Researcher: The target is a TfoX N-terminal domain-containing protein from Alphaproteobacteria.

Target sequence: MLDASFKDYVIDQLRDVGGAGARAMFGGFGIYKGGVMFGLIADDELYFKVDDSNRPDFEARKSKPFVYEGKGKPIAMSYWRVPDDVLEDTDQLRAWALKAHEVAFKKRTTPAAQPRRRFRATTRARR

Starting minibinder: MAILEKNFKEFKSYKEILKSIAKLSPKEIKAELKELKKKRKKVKPKSEKYDIYEVLIDFAKKVLMEKEKRKKKQ

In silico complex, binder last:
Amino acid sequence: MLDASFKDYVIDQLRDVGGAGARAMFGGFGIYKGGVMFGLIADDELYFKVDDSNRPDFEARKSKPFVYEGKGKPIAMSYWRVPDDVLEDTDQLRAWALKAHEVAFKKRTTPAAQPRRRFRATTRARR
Amino acid sequence: MAILEKNFKEFKSYKEILKSIAKLSPKEIKAELKELKKKRKKVKPKSEKYDIYEVLIDFAKKVLMEKEKRKKKQ
Repeated sequence: MLDASFKDYVIDQLRDVGGAGARAMFGGFGIYKGGVMFGLIADDELYFKVDDSNRPDFEARKSKPFVYEGKGKPIAMSYWRVPDDVLEDTDQLRAWALKAHEVAFKKRTTPAAQPRRRFRATTRARR
Repeated sequence: MAILEKNFKEFKSYKEILKSIAKLSPKEIKAELKELKKKRKKVKPKSEKYDIYEVLIDFAKKVLMEKEKRKKKQ
């Protein structure tokens, strides 16, 4: 039922990341490193975890987030499509994957590893 | 209580999960998040169940944030 051909390709392209793996989930796959999920595969497209620190990389390539298109406006998830040219270039893919992993790892904050709060300054959307 | 506790293997796609979450009110989503986080604490961090809860929690948070944003802009 679940086709693994694209997943196998993605994992091969991630071979230089070290410890990257996939697990079947929800009709697609979750992509992991060190027990931290930093990507997903849905409908044979690869998505990486995004926050403000790496979103510009995706926007510069005109990438889009994974969206739910219910009856209202689409709702954007925190996973954005990895551009084809990035996926096909193992050096770029490694760099983007490690950033996404860092983003995902931060979200799983270990209290002992938080020396200060985020400056939290006024850079968010509130004006 | 846990509408999202339905057999996780019955969701055939990430979009089915989002469809299920989107049917809930903000109050219901908050209750689901509380239960999901509680259940996540009880499973091993490197387990399939932990990752399932992580996805559900992440998706539910995004849907909740958007529903609350739309409410305030109305």

All structures, and all verdicts on how a replacement affects binding, are computed rather than measured.

The first mutant is K19F, in the binder's first helix, where Lys19 rests against the target's Tyr68. What happens?

Modeller: Predicted binding is about the same, so the starting design remains the current lead. Phe19 also meets Tyr68, while the binder's Tyr14 and Lys62 lose touch with target Ala42 and Ser78, respectively. A ring seems to offer no more here than lysine's hydrocarbon stem.

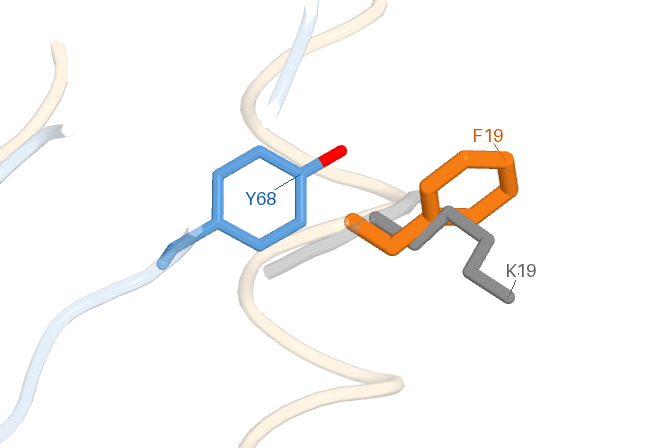
K19F beside target Tyr68, with the old side chain in gray, the new one in orange and the target's residues in blue. Here and below, any dashes link polar atoms that lie close in one sampled model; the text counts only contacts that most of the models share.

Researcher: Binder Val55, in the third helix, touches the target's Met25, Phe26 and Met37. What does V55I do?

Modeller: It makes little difference to predicted binding, and valine stays. Ile55 keeps Met37 and reaches target Tyr79 but gives up Met25 and Phe26, so the extra carbon probably just trades one hydrophobic contact for another.

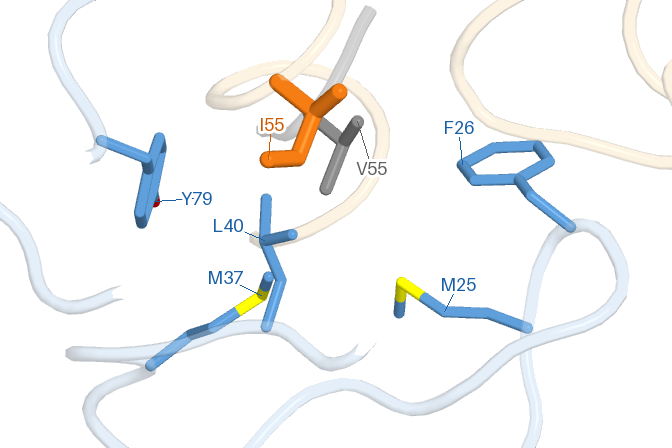
V55I among target Met25, Phe26, Met37, Leu40 and Tyr79.

Researcher: Further along that helix, Lys62 lies against target Met77 and Ser78. How does K62E fare?

Modeller: Predicted binding is far stronger, and this mutant becomes the current lead. Glu62 keeps both neighbours, forms a salt bridge with target Lys49, and hydrogen-bonds to the backbone and side chain of Ser78. Elsewhere, binder Tyr14 gains contact with target Phe29 and loses Ala42, and binder Glu66 leaves target Ile75. The likely reason for the gain is that an acid complements Lys49, which a lysine would repel.

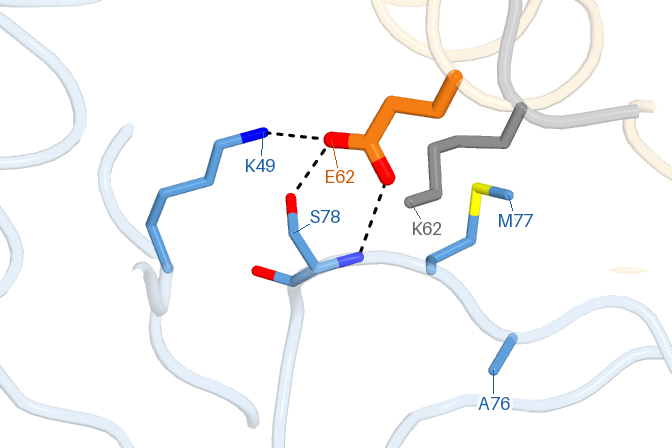
K62E with target Lys49, Ala76, Met77 and Ser78.

Researcher: Asp51, also in the binder's third helix, contacts target Tyr32 and makes a salt bridge with target Arg23. What about D51I?

Modeller: This gives weaker predicted binding, so Asp51 is kept. Isoleucine still touches both residues but cannot form the salt bridge, and binder Tyr14 loses its packing against target Phe29. Nonpolar contact apparently does not make up for the charge pair.

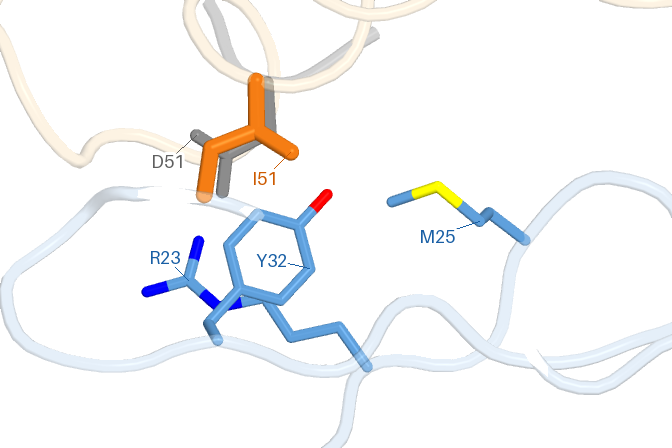
D51I with target Arg23, Met25 and Tyr32.

Researcher: E62R changes the binder glutamate that engages target Lys49, Met77 and Ser78. What is the result?

Modeller: Predicted binding is weaker, and the current lead retains Glu62. Arginine touches Met77 and hydrogen-bonds to the backbone of target Ala76, but the links to Lys49 and Ser78 disappear. A new salt bridge from binder Asp58 to target Lys107 does not compensate. With lysine and arginine both trailing glutamate, this site seems to prefer negative charge.

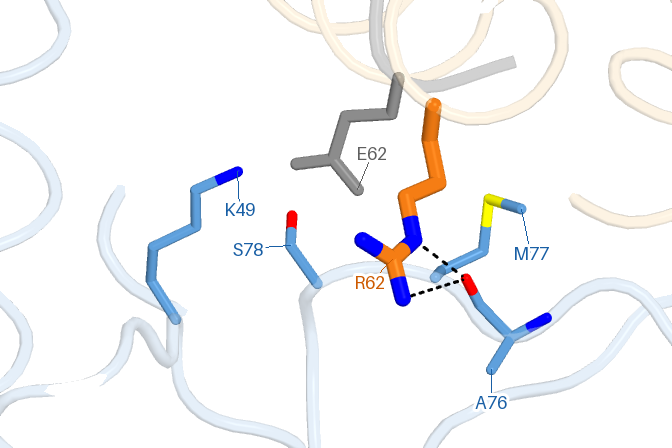
E62R with target Lys49, Ala76, Met77 and Ser78.

Researcher: Its neighbour in the binder, Lys61, only grazes target Thr109. Does K61A change anything?

Modeller: Predicted binding holds steady, and the replacement is not adopted. Ala61 has no lasting target contact, although binder Asp58 again pairs with target Lys107. The lysine probably contributes little at this edge of the interface.

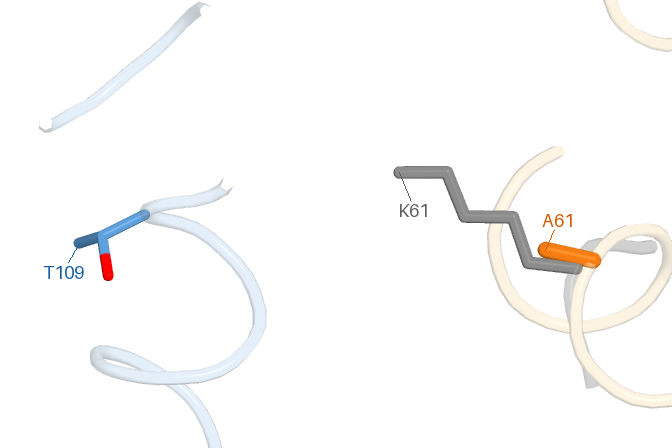
K61A near target Thr109.

Researcher: Lys46 sits in a binder loop, with backbone-mediated hydrogen bonds to target Arg23 and Gly34 and a contact with Gly35. What comes of K46D?

Modeller: There is no real change in predicted binding, so lysine remains. Asp46 merely brushes Arg23 and loses the other contacts, which suggests that they are worth little.

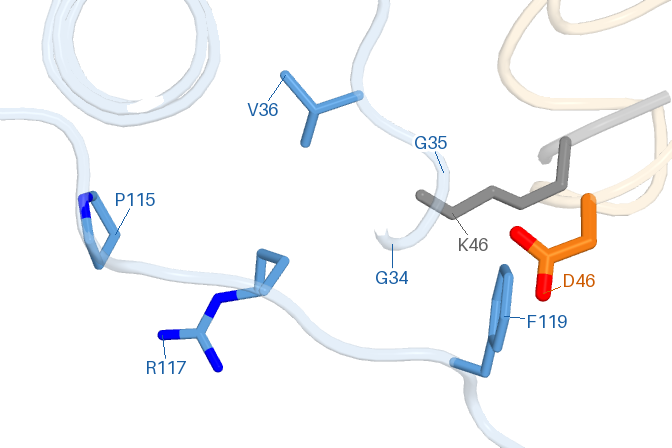
K46D with target Gly34, Gly35, Val36, Pro115, Arg117 and Phe119.

Researcher: Back at binder Lys19, which leans on target Tyr68, how does K19A compare?

Modeller: It matches the current lead in predicted binding and is set aside. Even alanine reaches Tyr68. Since lysine, phenylalanine and alanine perform alike, the contact may depend more on where the helix sits than on this side chain.

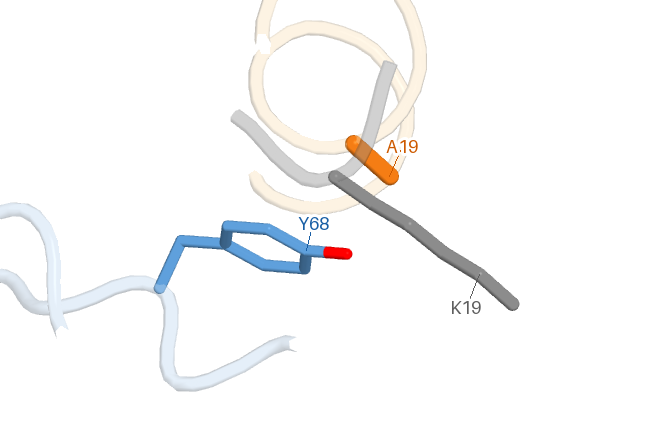
K19A beside target Tyr68.

Researcher: And K46M, at the binder loop lysine that meets target Arg23, Gly34 and Gly35?

Modeller: Predicted binding is again similar, and Lys46 stays. Methionine preserves the backbone hydrogen bond to Arg23 and the Gly35 contact, but not the bond to Gly34. Positive, negative and neutral residues all serve, so charge appears unimportant here.

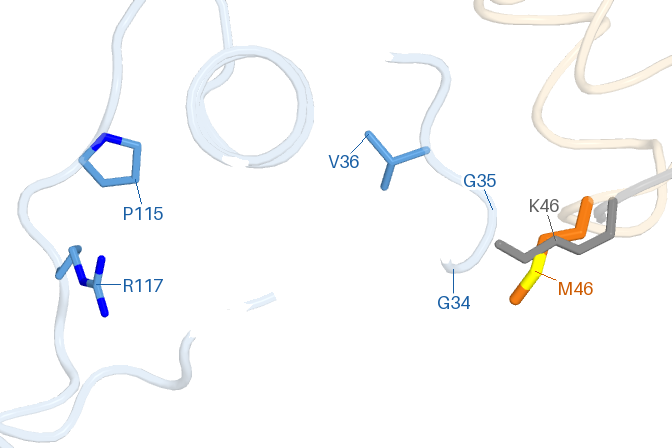
K46M with target Gly34, Gly35, Val36, Pro115 and Arg117.

Researcher: Asp58, in the binder's third helix, forms a salt bridge with target Lys49. What does D58E bring?

Modeller: Stronger predicted binding, so the current lead now carries K62E and D58E. Glu58 keeps the salt bridge and also lies against target Tyr79 and hydrogen-bonds to it, while binder Glu62 loses its packing against target Ser78. The added methylene plausibly lets the acid reach Tyr79 without leaving Lys49.

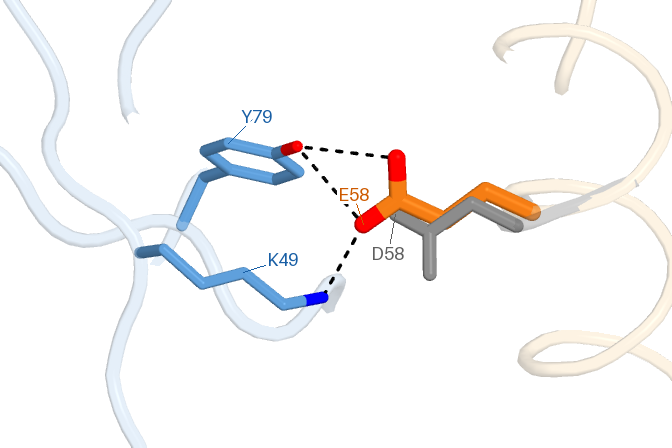
D58E with target Lys49 and Tyr79.

Researcher: Tyr14, in the binder's first helix, sits among target Met25, Phe26, Phe29, Leu40 and Phe66, and hydrogen-bonds to the backbone of Phe29 and Gly30. What happens with Y14G?

Modeller: Predicted binding becomes far weaker, and the mutant is dropped. Glycine only skims Phe26 and Phe66, and a new contact from binder Phe8 to Phe26 does not rescue it. Removing the ring probably empties a hydrophobic pocket, and glycine may also loosen the helix.

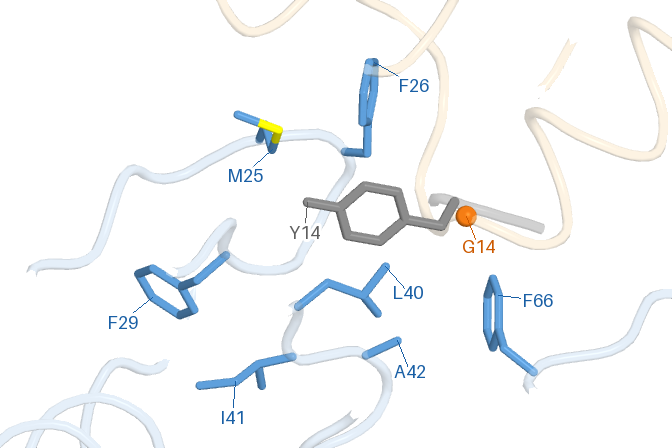
Y14G among target Met25, Phe26, Phe29, Leu40 and Phe66.

Researcher: What about Y14F, at that same tyrosine with its pocket contacts and hydrogen bonds?

Modeller: Predicted binding is essentially unchanged, so the current lead keeps tyrosine. Phe14 loses the hydrogen bonds to the target backbone, but retains the hydrophobic neighbours and adds target Gly28. This implies that the ring matters much more than the hydroxyl.

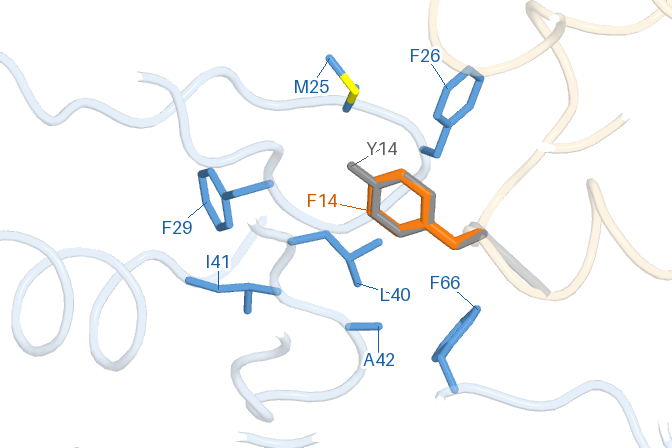
Y14F among target Met25, Phe26, Phe29, Leu40 and Phe66.

Researcher: Phe59, in the binder's third helix, touches target Met77. How does F59V do?

Modeller: It is predicted to bind more weakly, and Phe59 is retained. Valine still meets Met77, binder Leu18 gains target Val67 and Ile75, and binder Ser47 gains a backbone hydrogen bond to target Arg23. These contacts don't explain the loss. Perhaps valine fills the space less well, or its branched side chain suits the helix less.

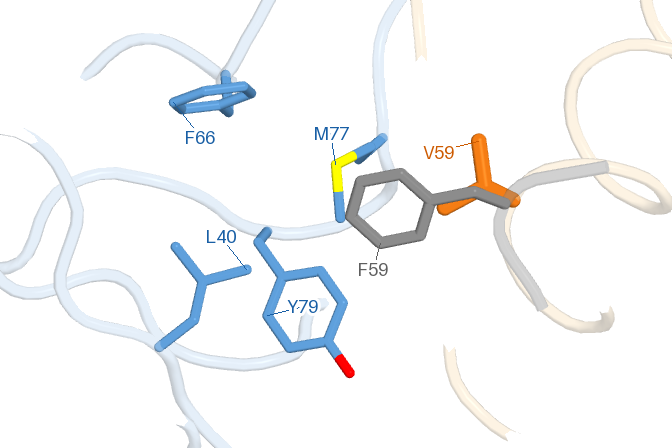
F59V with target Leu40, Phe66, Met77 and Tyr79.

Researcher: The next mutant combines Y14V and Y50D. Binder Tyr14 occupies the pocket by target Phe26 and Phe66, while Tyr50, in the binder's third helix, hardly reaches target Arg108. What is the prediction?

Modeller: Much weaker predicted binding, so neither replacement is kept. Val14 touches Phe66 and makes a backbone-to-backbone hydrogen bond with Phe26, but loses the rest of the pocket, and Asp50 has no stable partner. The binder shifts: its Lys19 moves from target Tyr68 to Glu69, its Asp51 leaves target Tyr32, and its Glu54 loses a salt bridge with target Arg108. Loss of the ring would fit the glycine result, but the effects of the two replacements cannot be separated.

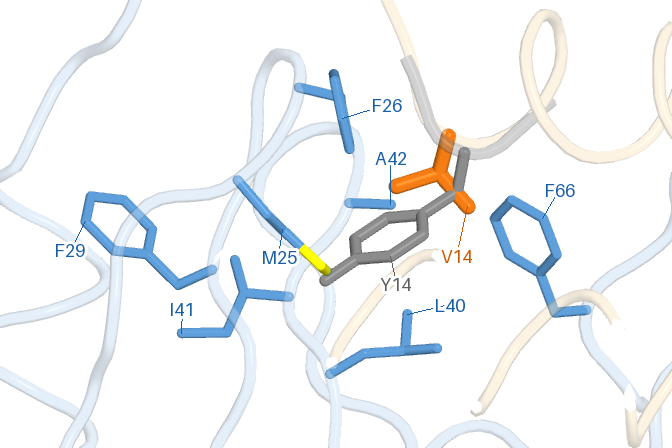
Y14V among target Met25, Phe26, Phe29, Leu40 and Phe66.

Researcher: Ile52, in the binder's third helix, rests on target Phe26. What follows from I52V?

Modeller: Predicted binding stays level, and the current lead is unchanged. Valine still contacts Phe26, so isoleucine's extra carbon looks dispensable.

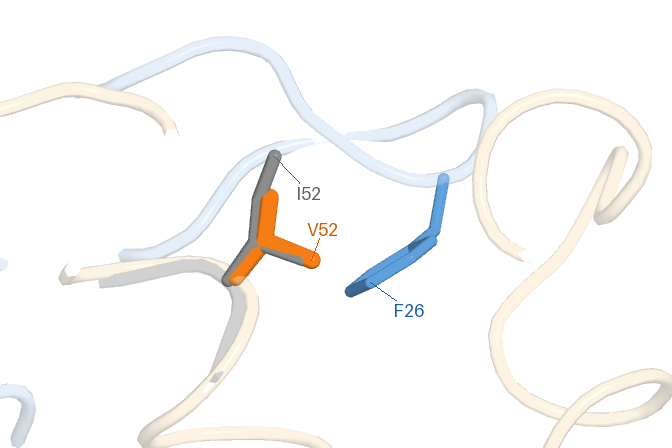
I52V beside target Phe26.

Researcher: Now Y14F comes with I52K. Binder Tyr14 has its pocket contacts and bonds to the target backbone, and binder Ile52 touches target Phe26. How does the pair fare?

Modeller: Predicted binding is stronger, and both replacements join the current lead. Phe14 fills the pocket as it does alone and adds a backbone-to-backbone hydrogen bond with Phe26. Lys52 lies against target Met25 as well as Phe26, probably through its long hydrocarbon stem, and binder Val55 gains contact with Met25. Because Y14F alone is neutral, I52K appears to make the difference, though it may need Phe14 to do so.

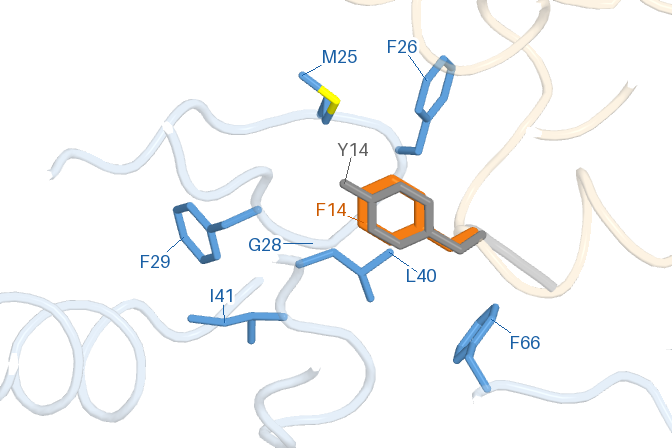
Y14F among target Met25, Phe26, Gly28, Phe29, Leu40 and Phe66.

Researcher: Leu36, in the binder's second helix, has no persistent contact with the target. What about L36I?

Modeller: The mutant is comparable in predicted binding, so leucine stays. Ile36 does not engage the target either, and a conservative replacement away from the interface would be expected to matter little.

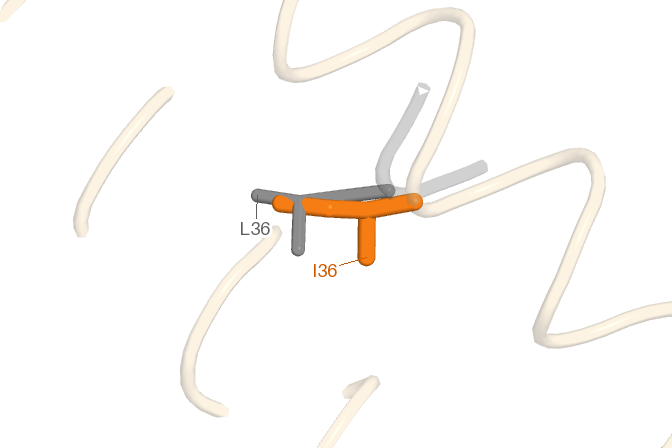
L36I, with no target residue near enough to be drawn.

Researcher: Which design is best overall?

Modeller: The one carrying Y14F, I52K, D58E and K62E. Its predicted binding is far stronger than that of the starting design, and its interface is modelled with confidence.

Its sequence is: MAILEKNFKEFKSFKEILKSIAKLSPKEIKAELKELKKKRKKVKPKSEKYDKYEVLIEFAKEVLMEKEKRKKKQ

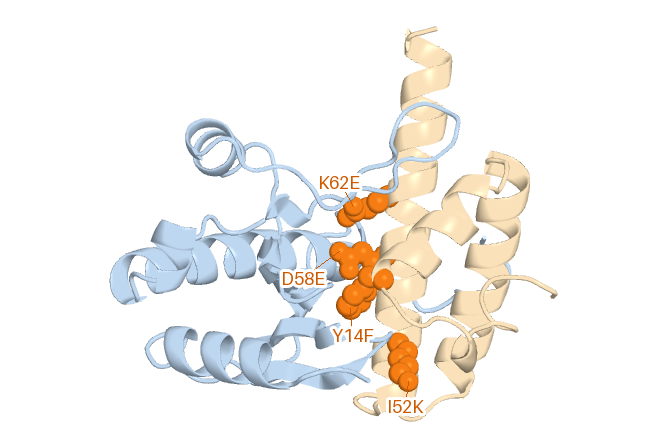
The whole final complex, with the target in pale blue, the binder in pale orange and the side chains that differ from the start as orange spheres.

Researcher: What does this target want from a binder?

Modeller: The predictions favor a hydrophobic centre bordered by acids. Binder position 14 needs an aromatic ring, tyrosine or phenylalanine, in the pocket formed by target Met25, Phe26, Phe29, Leu40 and Phe66. Position 59 does better with phenylalanine than valine beside target Met77. Binder Val55 and Lys52 cover target Met25 and Phe26, with the benefit of lysine seen only alongside Phe14. Binder Phe11, Ile17 and Leu18 also meet the target's aromatic loop residues, though no mutant tests them.

Among the acids, the predictions favor glutamate at binder positions 58 and 62, where both pair with target Lys49 and hydrogen-bond to target Tyr79 and Ser78, respectively. Aspartate suits binder position 51, opposite target Arg23. Binder positions 19, 36, 46 and 61 tolerate the replacements tried but gain nothing from them. The choices to avoid, as modelled, are a small residue at 14 or 59, a positive charge at 62, and a hydrophobic residue in place of the acid at 51.